Designing a minibinder for a DUF2249 domain-containing protein

How can a small helical protein cover an exposed, largely nonpolar helix while also accommodating the charged side chains and backbone groups around it? That is the problem posed by this site on a DUF2249 domain-containing protein from Alphaproteobacteria.

Target sequence: MSQEPSPKDSSSGLLSSDPLISLLERAHVTKSSLIRVTGSSGLSAMLWLCRHGYEQVGYLRPGAGPHEQPDALIVAHTCDEATLQNLLLTGPHVREGGALVFQSPLPRVLAFRADPIHRLLKSFGYAVEECHHGQRRELHVARRLYQAPLKQAA

Starting 64-residue minibinder: SGLTDAEIEIIFDLFAGYTLAQLKELHRTGKLTPAQRVAFEKFLEAKRTDPEAVEGWIRQMMQD

Structure prediction before any mutation:
């Protein structure tokens, strides 16, 4: 099931105008994608998306399941491990193949442990596609993996 | 930016049930309640004219 994008088309020089738009395009989130926003800065994120031509934007109430699983969920708040776990326990909040975009605090510098955010995502069926290390936070793009088909019985 | 707390809650409820495209159609066809229409029109105005409502989140998301 894994498909690698063609290296020929990515970053051809036309994607350098806005870093967040470029991030969303790399995550296969287009202007027609169904996007939901959640988090304490959700209004600002919705305004930004709508201003930039994203027409299929909605909101996810904390703790609620969506009527329809979006192509992407953007969490407009910093997620520590507990916050991310609570979000994932009430989900899934994106379709299979959809993207979860969020920030988390920088990990403590204790090198003998694997990154708990990445382990948590994996345990809920997500793979991290991008991790950007800022000065105070990490920005993640995680893909909800397709469930393998059940073994054919008929 | 020009939205009260109550109007922000209306916006969140509207966007929890509908996308922007659907809300534009409901607005165009007169299907929003008066309170919903006021809140949605203020949201559309903030979308066009209030870059500071958005700038802080963008900086935090991309630079931190």
């Amino acid at each position: 099931m894994s498909q690698e994008p063609s290296p020929k088309d990515s970053s051809s020089g036309l994607l350098s105008s806005d870093p967040l738009i470029s991030l969303l395009e790399r995550a296969h989130v287009t202007k027609s994608s169904l996007i939901r926003v959640t988090g304490s800065s959700g209004l600002s994120a919705m305004l930004w998306l709508c201003r930039h031509g994203y027409e299929q934007v909605g909101y996810l109430r904390p703790g609620a399941g969506p009527h329809e699983q979006p192509d992407a969920l953007i969490v407009a708040h910093t997620c520590d491990e507990a916050t991310l776990q609570n979000l994932l326990l009430t989900g899934p909040h994106v379709r299979e193949g959809g993207a979860l975009v969020f920030q988390s605090p920088l990990p403590r510098v204790l090198a003998f442990r694997a990154d708990p955010i990445h382990r948590l995502l994996k345990s809920f069926g997500y793979a991290v596609e991008e991790c950007h290390h800022g000065q105070r936070r990490e920005l993640h793009v995680a893909r909800r993996l397709y469930q393998a088909p059940l073994k054919q019985a008929a | 930016s020009g939205l009260t707390d109550a109007e922000i809650e209306i916006i969140f409820d509207l966007f929890a049930g509908y996308t922007l495209a659907q809300l534009k159609e409901l607005h165009r066809t007169g299907k929003l309640t008066p309170a919903q229409r006021v809140a949605f029109e203020k949201f559309l105005e903030a979308k066009r004219t209030d870059p500071e409502a958005v700038e802080g989140w963008i900086r935090q998301m991309m630079q931190d």

All structures and effects on binding here are computational predictions, not measurements. Each design makes replacements in the binder and is compared with the running best, which is initially the starting sequence.

Q: Does binding survive Phe12Tyr + Ala21Phe intact?

A: Yes, and it is predicted to improve. In the binder's first helix, Tyr12 keeps the ring contacts with target Leu43, Met46 and Tyr59, reaches Gly42, and adds a hydrogen bond to the Leu43 backbone. Phe21, in the second helix, retains only the backbone bond to target Glu55. The new hydroxyl is a plausible contributor, but neither replacement is tested alone. Both carry forward.

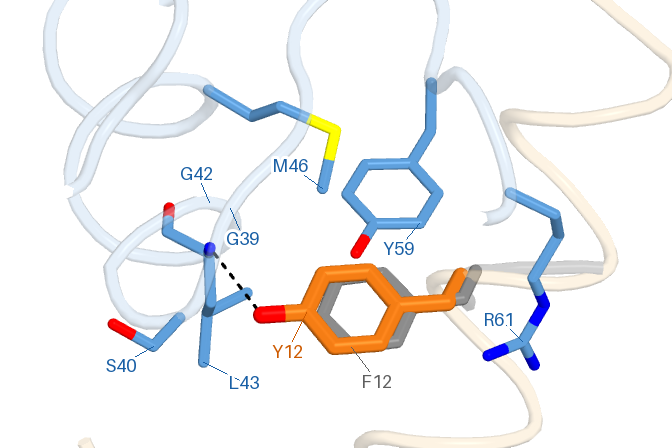
Phe12Tyr, with the old side chain gray, the new one orange, and target residues including Gly42, Leu43, Met46 and Tyr59 blue. Only one of the repeated predictions is pictured each time, with dashes for its possible hydrogen bonds; the discussion ignores those that don't recur across predictions.

Q: Rank Phe21Asp + Val54Leu against the running best: which binds more strongly?

A: The running best is predicted to. Asp21 loses the backbone bond to target Glu55, perhaps through charge repulsion, and binder Leu20 loses its bond to target Val57. In the fourth helix, Leu54 meets target Ser44, Leu47 and Trp48 as valine does, though its extra bulk may also matter.

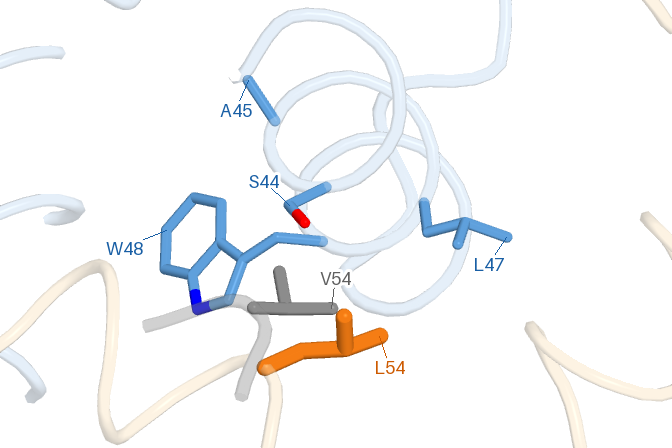
Val54Leu beside target Ser44, Leu47 and Trp48.

Q: Is Ala53Arg + Glu55Asn something I'd regret ordering?

A: No, predicted binding improves. Where Ala53 has no stable contact, Arg53 lies against target Leu43 and Leu47 and bonds through its backbone to Ser44. Also in the fourth helix, Asn55 removes a negative charge near target Asp18. Added contact and relieved repulsion could each help, and both replacements carry forward.

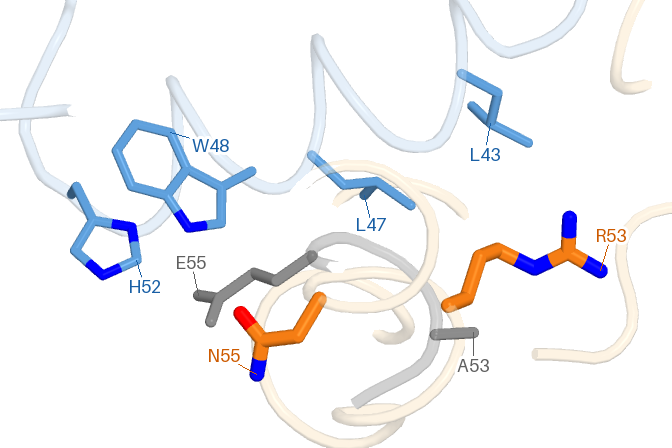
Ala53Arg + Glu55Asn with target Leu43, Leu47, Trp48 and His52.

Q: Does binding survive Leu20Arg + Met61Arg intact?

A: No, it is predicted to weaken greatly. In the second helix, Arg20 gains hydrogen bonds to the target backbone and a salt bridge to target Glu55. In the fourth, Arg61 loses methionine's contact with target Leu20 and brings positive charge near Arg137. That mismatch may outweigh the new bonds, though either replacement could be harmful.

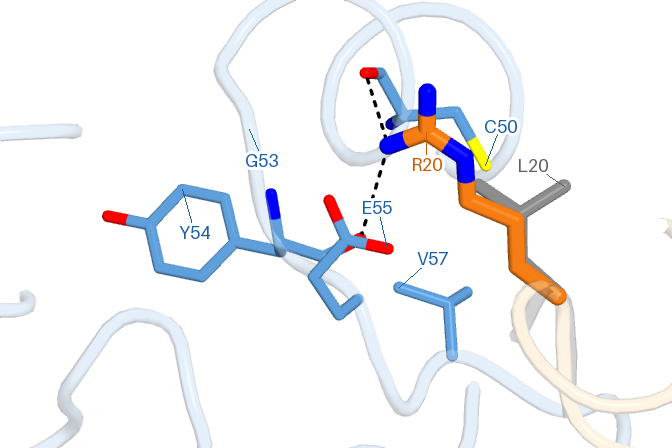
Leu20Arg with target Cys50, Tyr54, Glu55 and Val57.

Q: Which binds more strongly, Phe15Val + Arg53Phe or the running best?

A: The running best, by a large predicted margin. Val15, in the first helix, keeps its backbone bond to target Tyr59 but no longer reaches Gly58. Phe53 rests on target Ser44, giving up Leu43 and Leu47. Binder Tyr12 also loses its hydrogen bond, suggesting that the pair disturbs how the first helix sits.

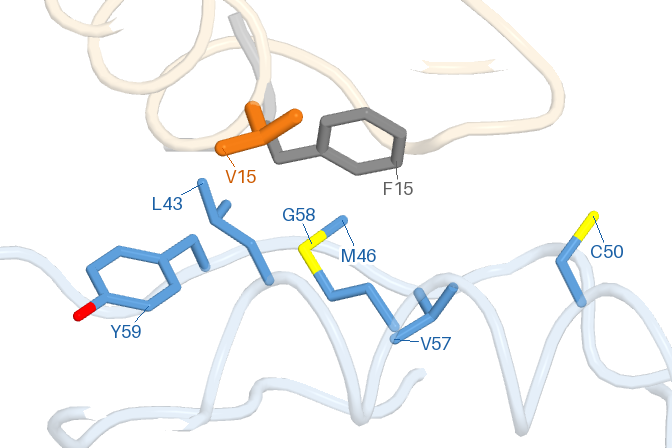
Phe15Val with target Met46, Gly58 and Tyr59.

Q: Would I regret ordering Trp57Met?

A: Probably, as predicted binding gets worse. From the fourth helix, Trp57 spans target Ser41, Ser44, Ala45, Ile74 and Ala76, whereas methionine only grazes Gln103. A thin, flexible chain seems a poor substitute for a broad ring here.

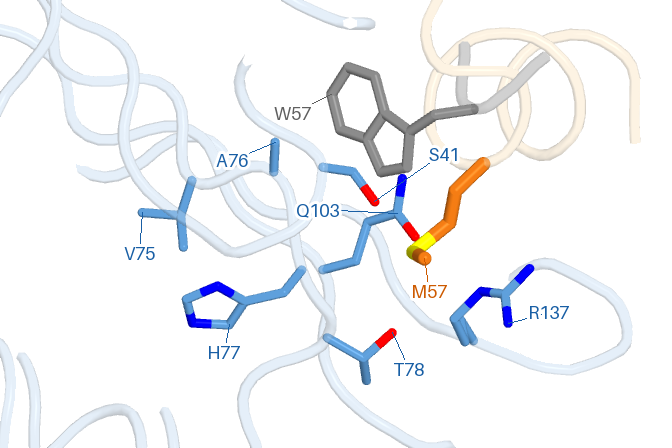
Trp57Met with target Ser41, Ala76 and Gln103.

Q: Does binding survive Lys47Trp + Arg53Ala intact?

A: No, modelled binding falls sharply. Trp47, in the third helix, still touches target Cys50 and Arg51 but loses the backbone bond to Arg51. Ala53 gives up the contacts with target Leu43, Ser44 and Leu47. Either loss could contribute.

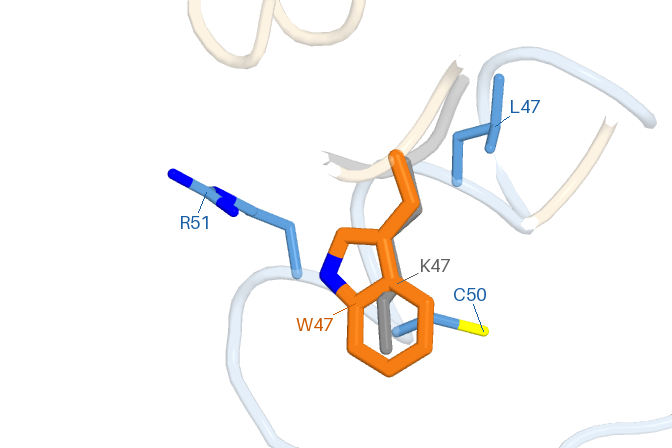
Lys47Trp beside target Leu47, Cys50 and Arg51.

Q: How does Gly56Asp rank against the running best?

A: The running best is predicted to bind more strongly. Gly56, in the fourth helix, brushes target Ser44. Aspartate finds no lasting partner, and binder Arg53 loses its hold on target Ser44 and Leu47. The new negative charge may draw that arginine away.

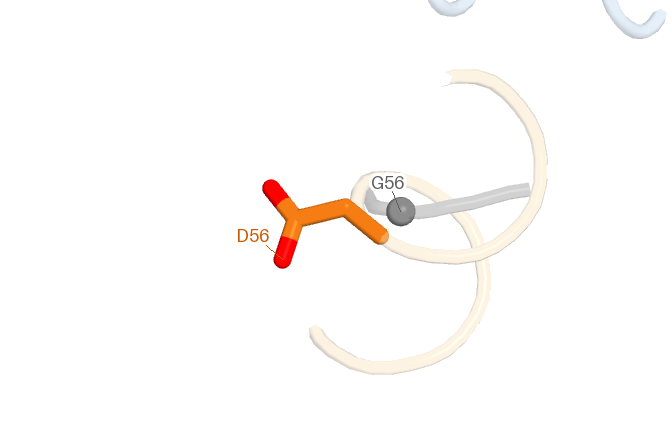
Gly56Asp, with no target residue close enough to be drawn.

Q: Is Leu20Tyr something I'd regret ordering?

A: No, it improves predicted binding and carries forward. Like leucine, Tyr20 sits against target Cys50 and Glu55 and pairs its backbone with Val57. Elsewhere, binder Gln63 gains a hydrogen bond to target Arg136 while some packing is lost. These contacts do not clearly explain the gain.

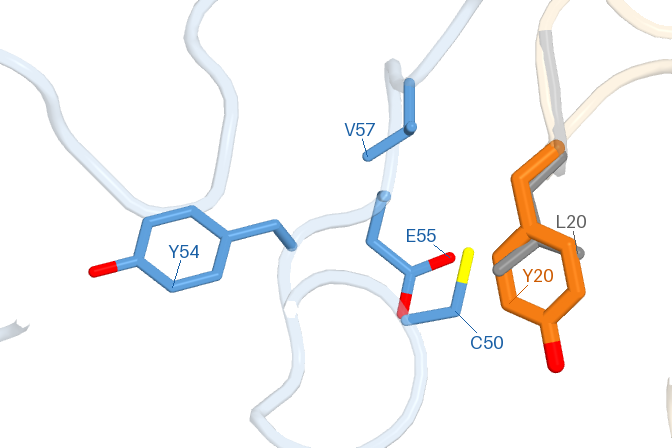
Leu20Tyr with target Cys50, Tyr54, Glu55 and Val57.

Q: Does binding survive Lys47Glu + Val54Tyr intact?

A: No, it is expected to weaken. Glu47 forms a salt bridge with target Arg51 but leaves Cys50. Tyr54 keeps valine's packing partners yet loses the backbone bond to target Ser44. The new charge pair apparently cannot offset a poorer fit.

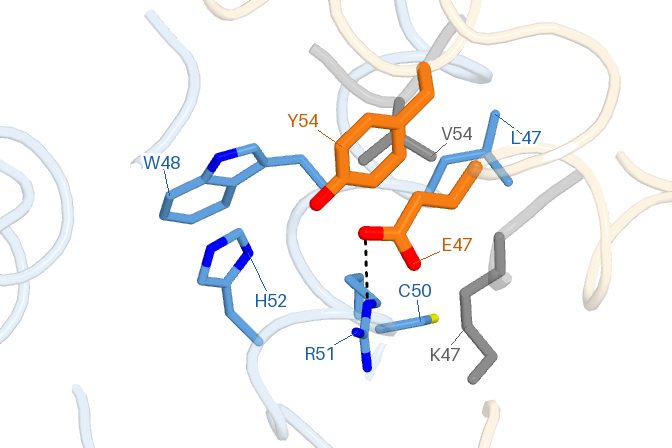
Lys47Glu + Val54Tyr with target Leu47, Trp48, Cys50 and Arg51.

Q: Which binds more strongly, Ala16Ser + Trp57Phe or the running best?

A: Neither, as they are predicted to be about equivalent. Position 16, in the first helix, stays at the fringe of the interface. Phe57 covers less than tryptophan but holds target Ser44 and Ala76, suggesting that a smaller aromatic ring suffices. A tie leaves the running best in place.

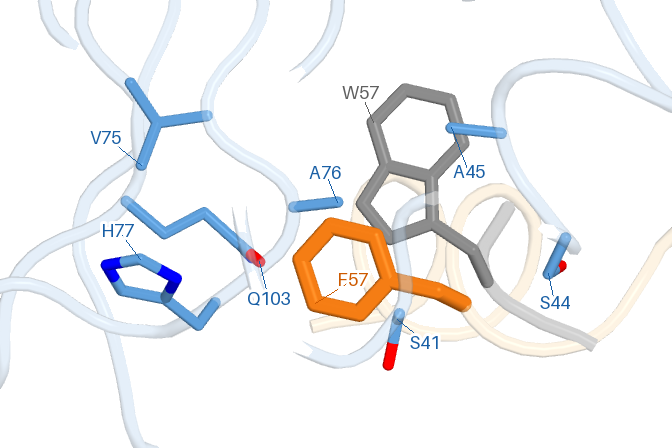
Trp57Phe with target Ser41, Ser44, Ala45 and Ala76.

Q: Would I regret ordering Ala16Ser + Arg53Leu?

A: Not really, since predicted binding is about the same. Ser16 again only skims the target. Leu53 loses target Leu43 but preserves the Leu47 contact and the backbone bond to Ser44.

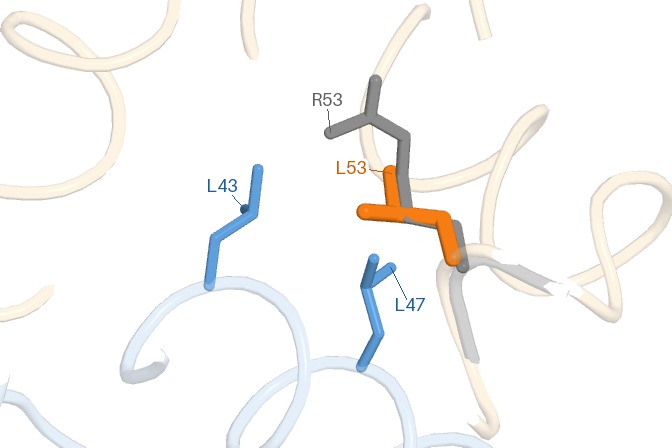
Arg53Leu beside target Leu43 and Leu47.

Q: Does binding survive Arg53Leu alone?

A: Yes, it is predicted to stay intact. Leu53 again keeps target Leu47 and Ser44, so Ser16 is not needed to compensate. Arginine's useful feature here is probably its aliphatic stem more than its charge. The running best retains Arg53.

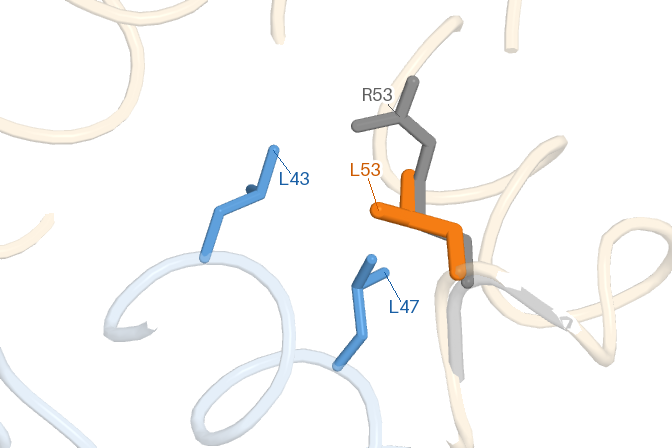
Arg53Leu with target Leu43 and Leu47.

Q: Rank Phe43Asp against the running best: which binds more strongly?

A: The running best is predicted to be far stronger. Phe43, in the third helix, covers target Leu43, Met46, Leu47 and Cys50. With aspartate, the binder cannot be placed reliably on the target. The likely cause is the loss of the ring together with the cost of burying a charge against nonpolar side chains.

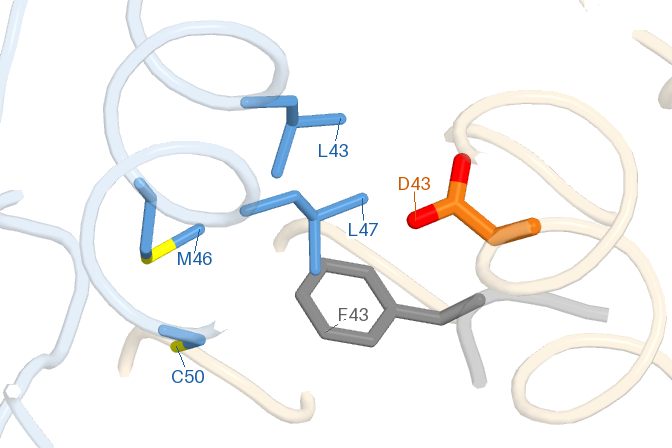
Phe43Asp with target Leu43, Met46, Leu47 and Cys50.

Q: Is Phe15Thr + Val54Met something I'd regret ordering?

A: Probably, because computed binding gets worse. Thr15 keeps the backbone bond to target Tyr59 but no longer nestles against it. Met54 retains target Trp48 and loses Ser44, Leu47 and Arg51. New hydrogen bonds to target Arg36 apparently do not compensate, and the cost cannot be assigned to one replacement.

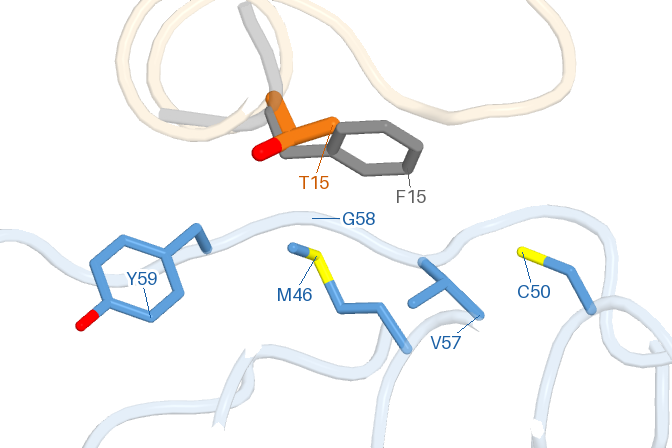
Phe15Thr with target Met46, Gly58 and Tyr59.

Q: Does binding survive Asp64Gln intact?

A: Yes, with essentially no predicted change. The binder's last residue goes from glancing contacts to a backbone bond with target Gln135, while binder Gln63 loses its bond to target Arg136. Bonds at a mobile chain end may be worth little.

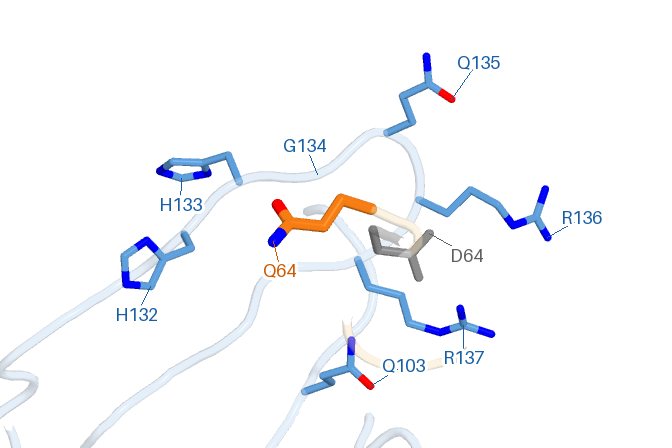
Asp64Gln near target Gly134, Gln135, Arg136 and Arg137.

Q: Which binds more strongly, Phe15Tyr + Lys47Met or the running best?

A: Neither, as the predictions look equivalent. Tyr15 preserves the ring contacts with target Met46, Gly58 and Tyr59. Met47 lies along target Cys50 and Arg51 as lysine does, suggesting that a long, unbranched chain serves without a positive charge.

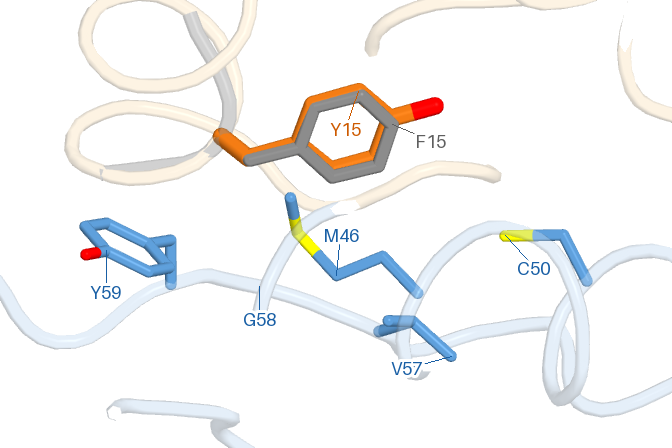
Phe15Tyr with target Met46, Gly58 and Tyr59.

Q: Would I regret ordering Tyr20Ala + Gly56His?

A: Not really, as expected binding is about the same. Ala20 loses target Cys50 but keeps the backbone pairing with Val57, and His56 keeps glycine's backbone bond to target Ser44. Either the tyrosine ring is dispensable or histidine offsets its loss, and the contacts do not settle which.

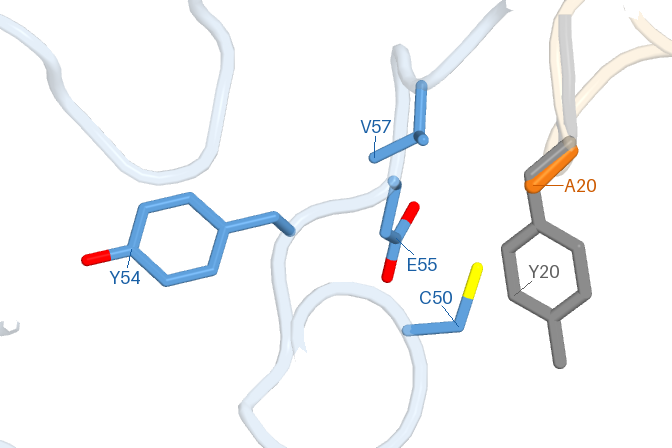
Tyr20Ala with target Cys50, Glu55 and Val57.

Q: Does binding survive Met61Leu intact?

A: Yes, predicted binding holds steady. Leucine loses a backbone bond to target Gln103 but still fits against Leu20, Gln103 and Leu139. A nonpolar side chain of similar size seems sufficient.

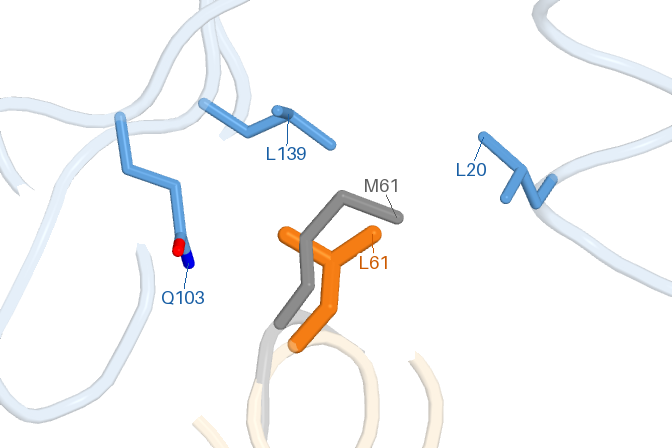
Met61Leu with target Leu20, Gln103 and Leu139.

The best design in the series carries Phe12Tyr + Leu20Tyr + Ala21Phe + Ala53Arg + Glu55Asn. It is predicted to bind far better than the start, with a confidently modelled interface.

Its sequence: SGLTDAEIEIIYDLFAGYTYFQLKELHRTGKLTPAQRVAFEKFLEAKRTDPERVNGWIRQMMQD

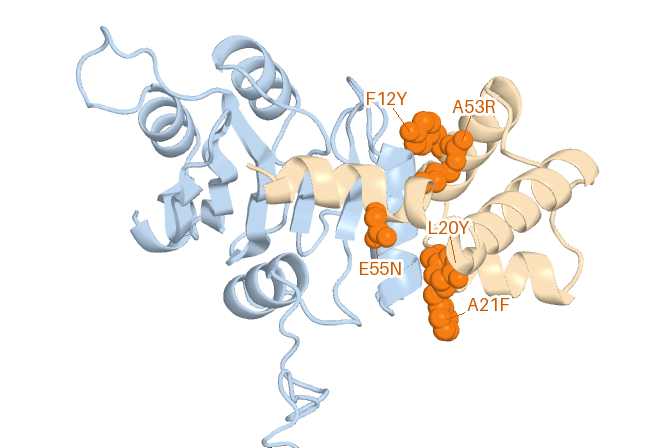
The whole final complex, with the target pale blue, the binder pale orange, and side chains that differ from the start as orange spheres.

The predictions favor a binder that covers the target helix from Leu43 to Cys50 with aromatic rings. Binder Phe43 sits at the center, supported by Tyr12, phenylalanine or tyrosine at 15, and tryptophan or phenylalanine at 57. Around these they favor aliphatic surface: arginine or leucine at 53, methionine or leucine at 61 and, judging only from paired replacements, lysine or methionine at 47 and compact valine at 54.

At the rim, favored designs keep backbone bonds from binder positions 15, 20 and 21 to target Tyr59, Val57 and Glu55, respectively, and have a neutral residue at binder position 55. Salt bridges from binder Glu9 and Asp13 to target Arg61, and from binder Lys24 to target Glu55, persist but are untested.

The predictions argue against aspartate at binder position 43 or 56 and methionine at 57. With less certainty, because the replacements come in pairs, they also disfavor small branched residues at 15, larger residues at 54, and like charges facing target Asp18, Glu55 or Arg137. In these models, an added hydrogen bond or salt bridge is no dependable substitute for close nonpolar fit.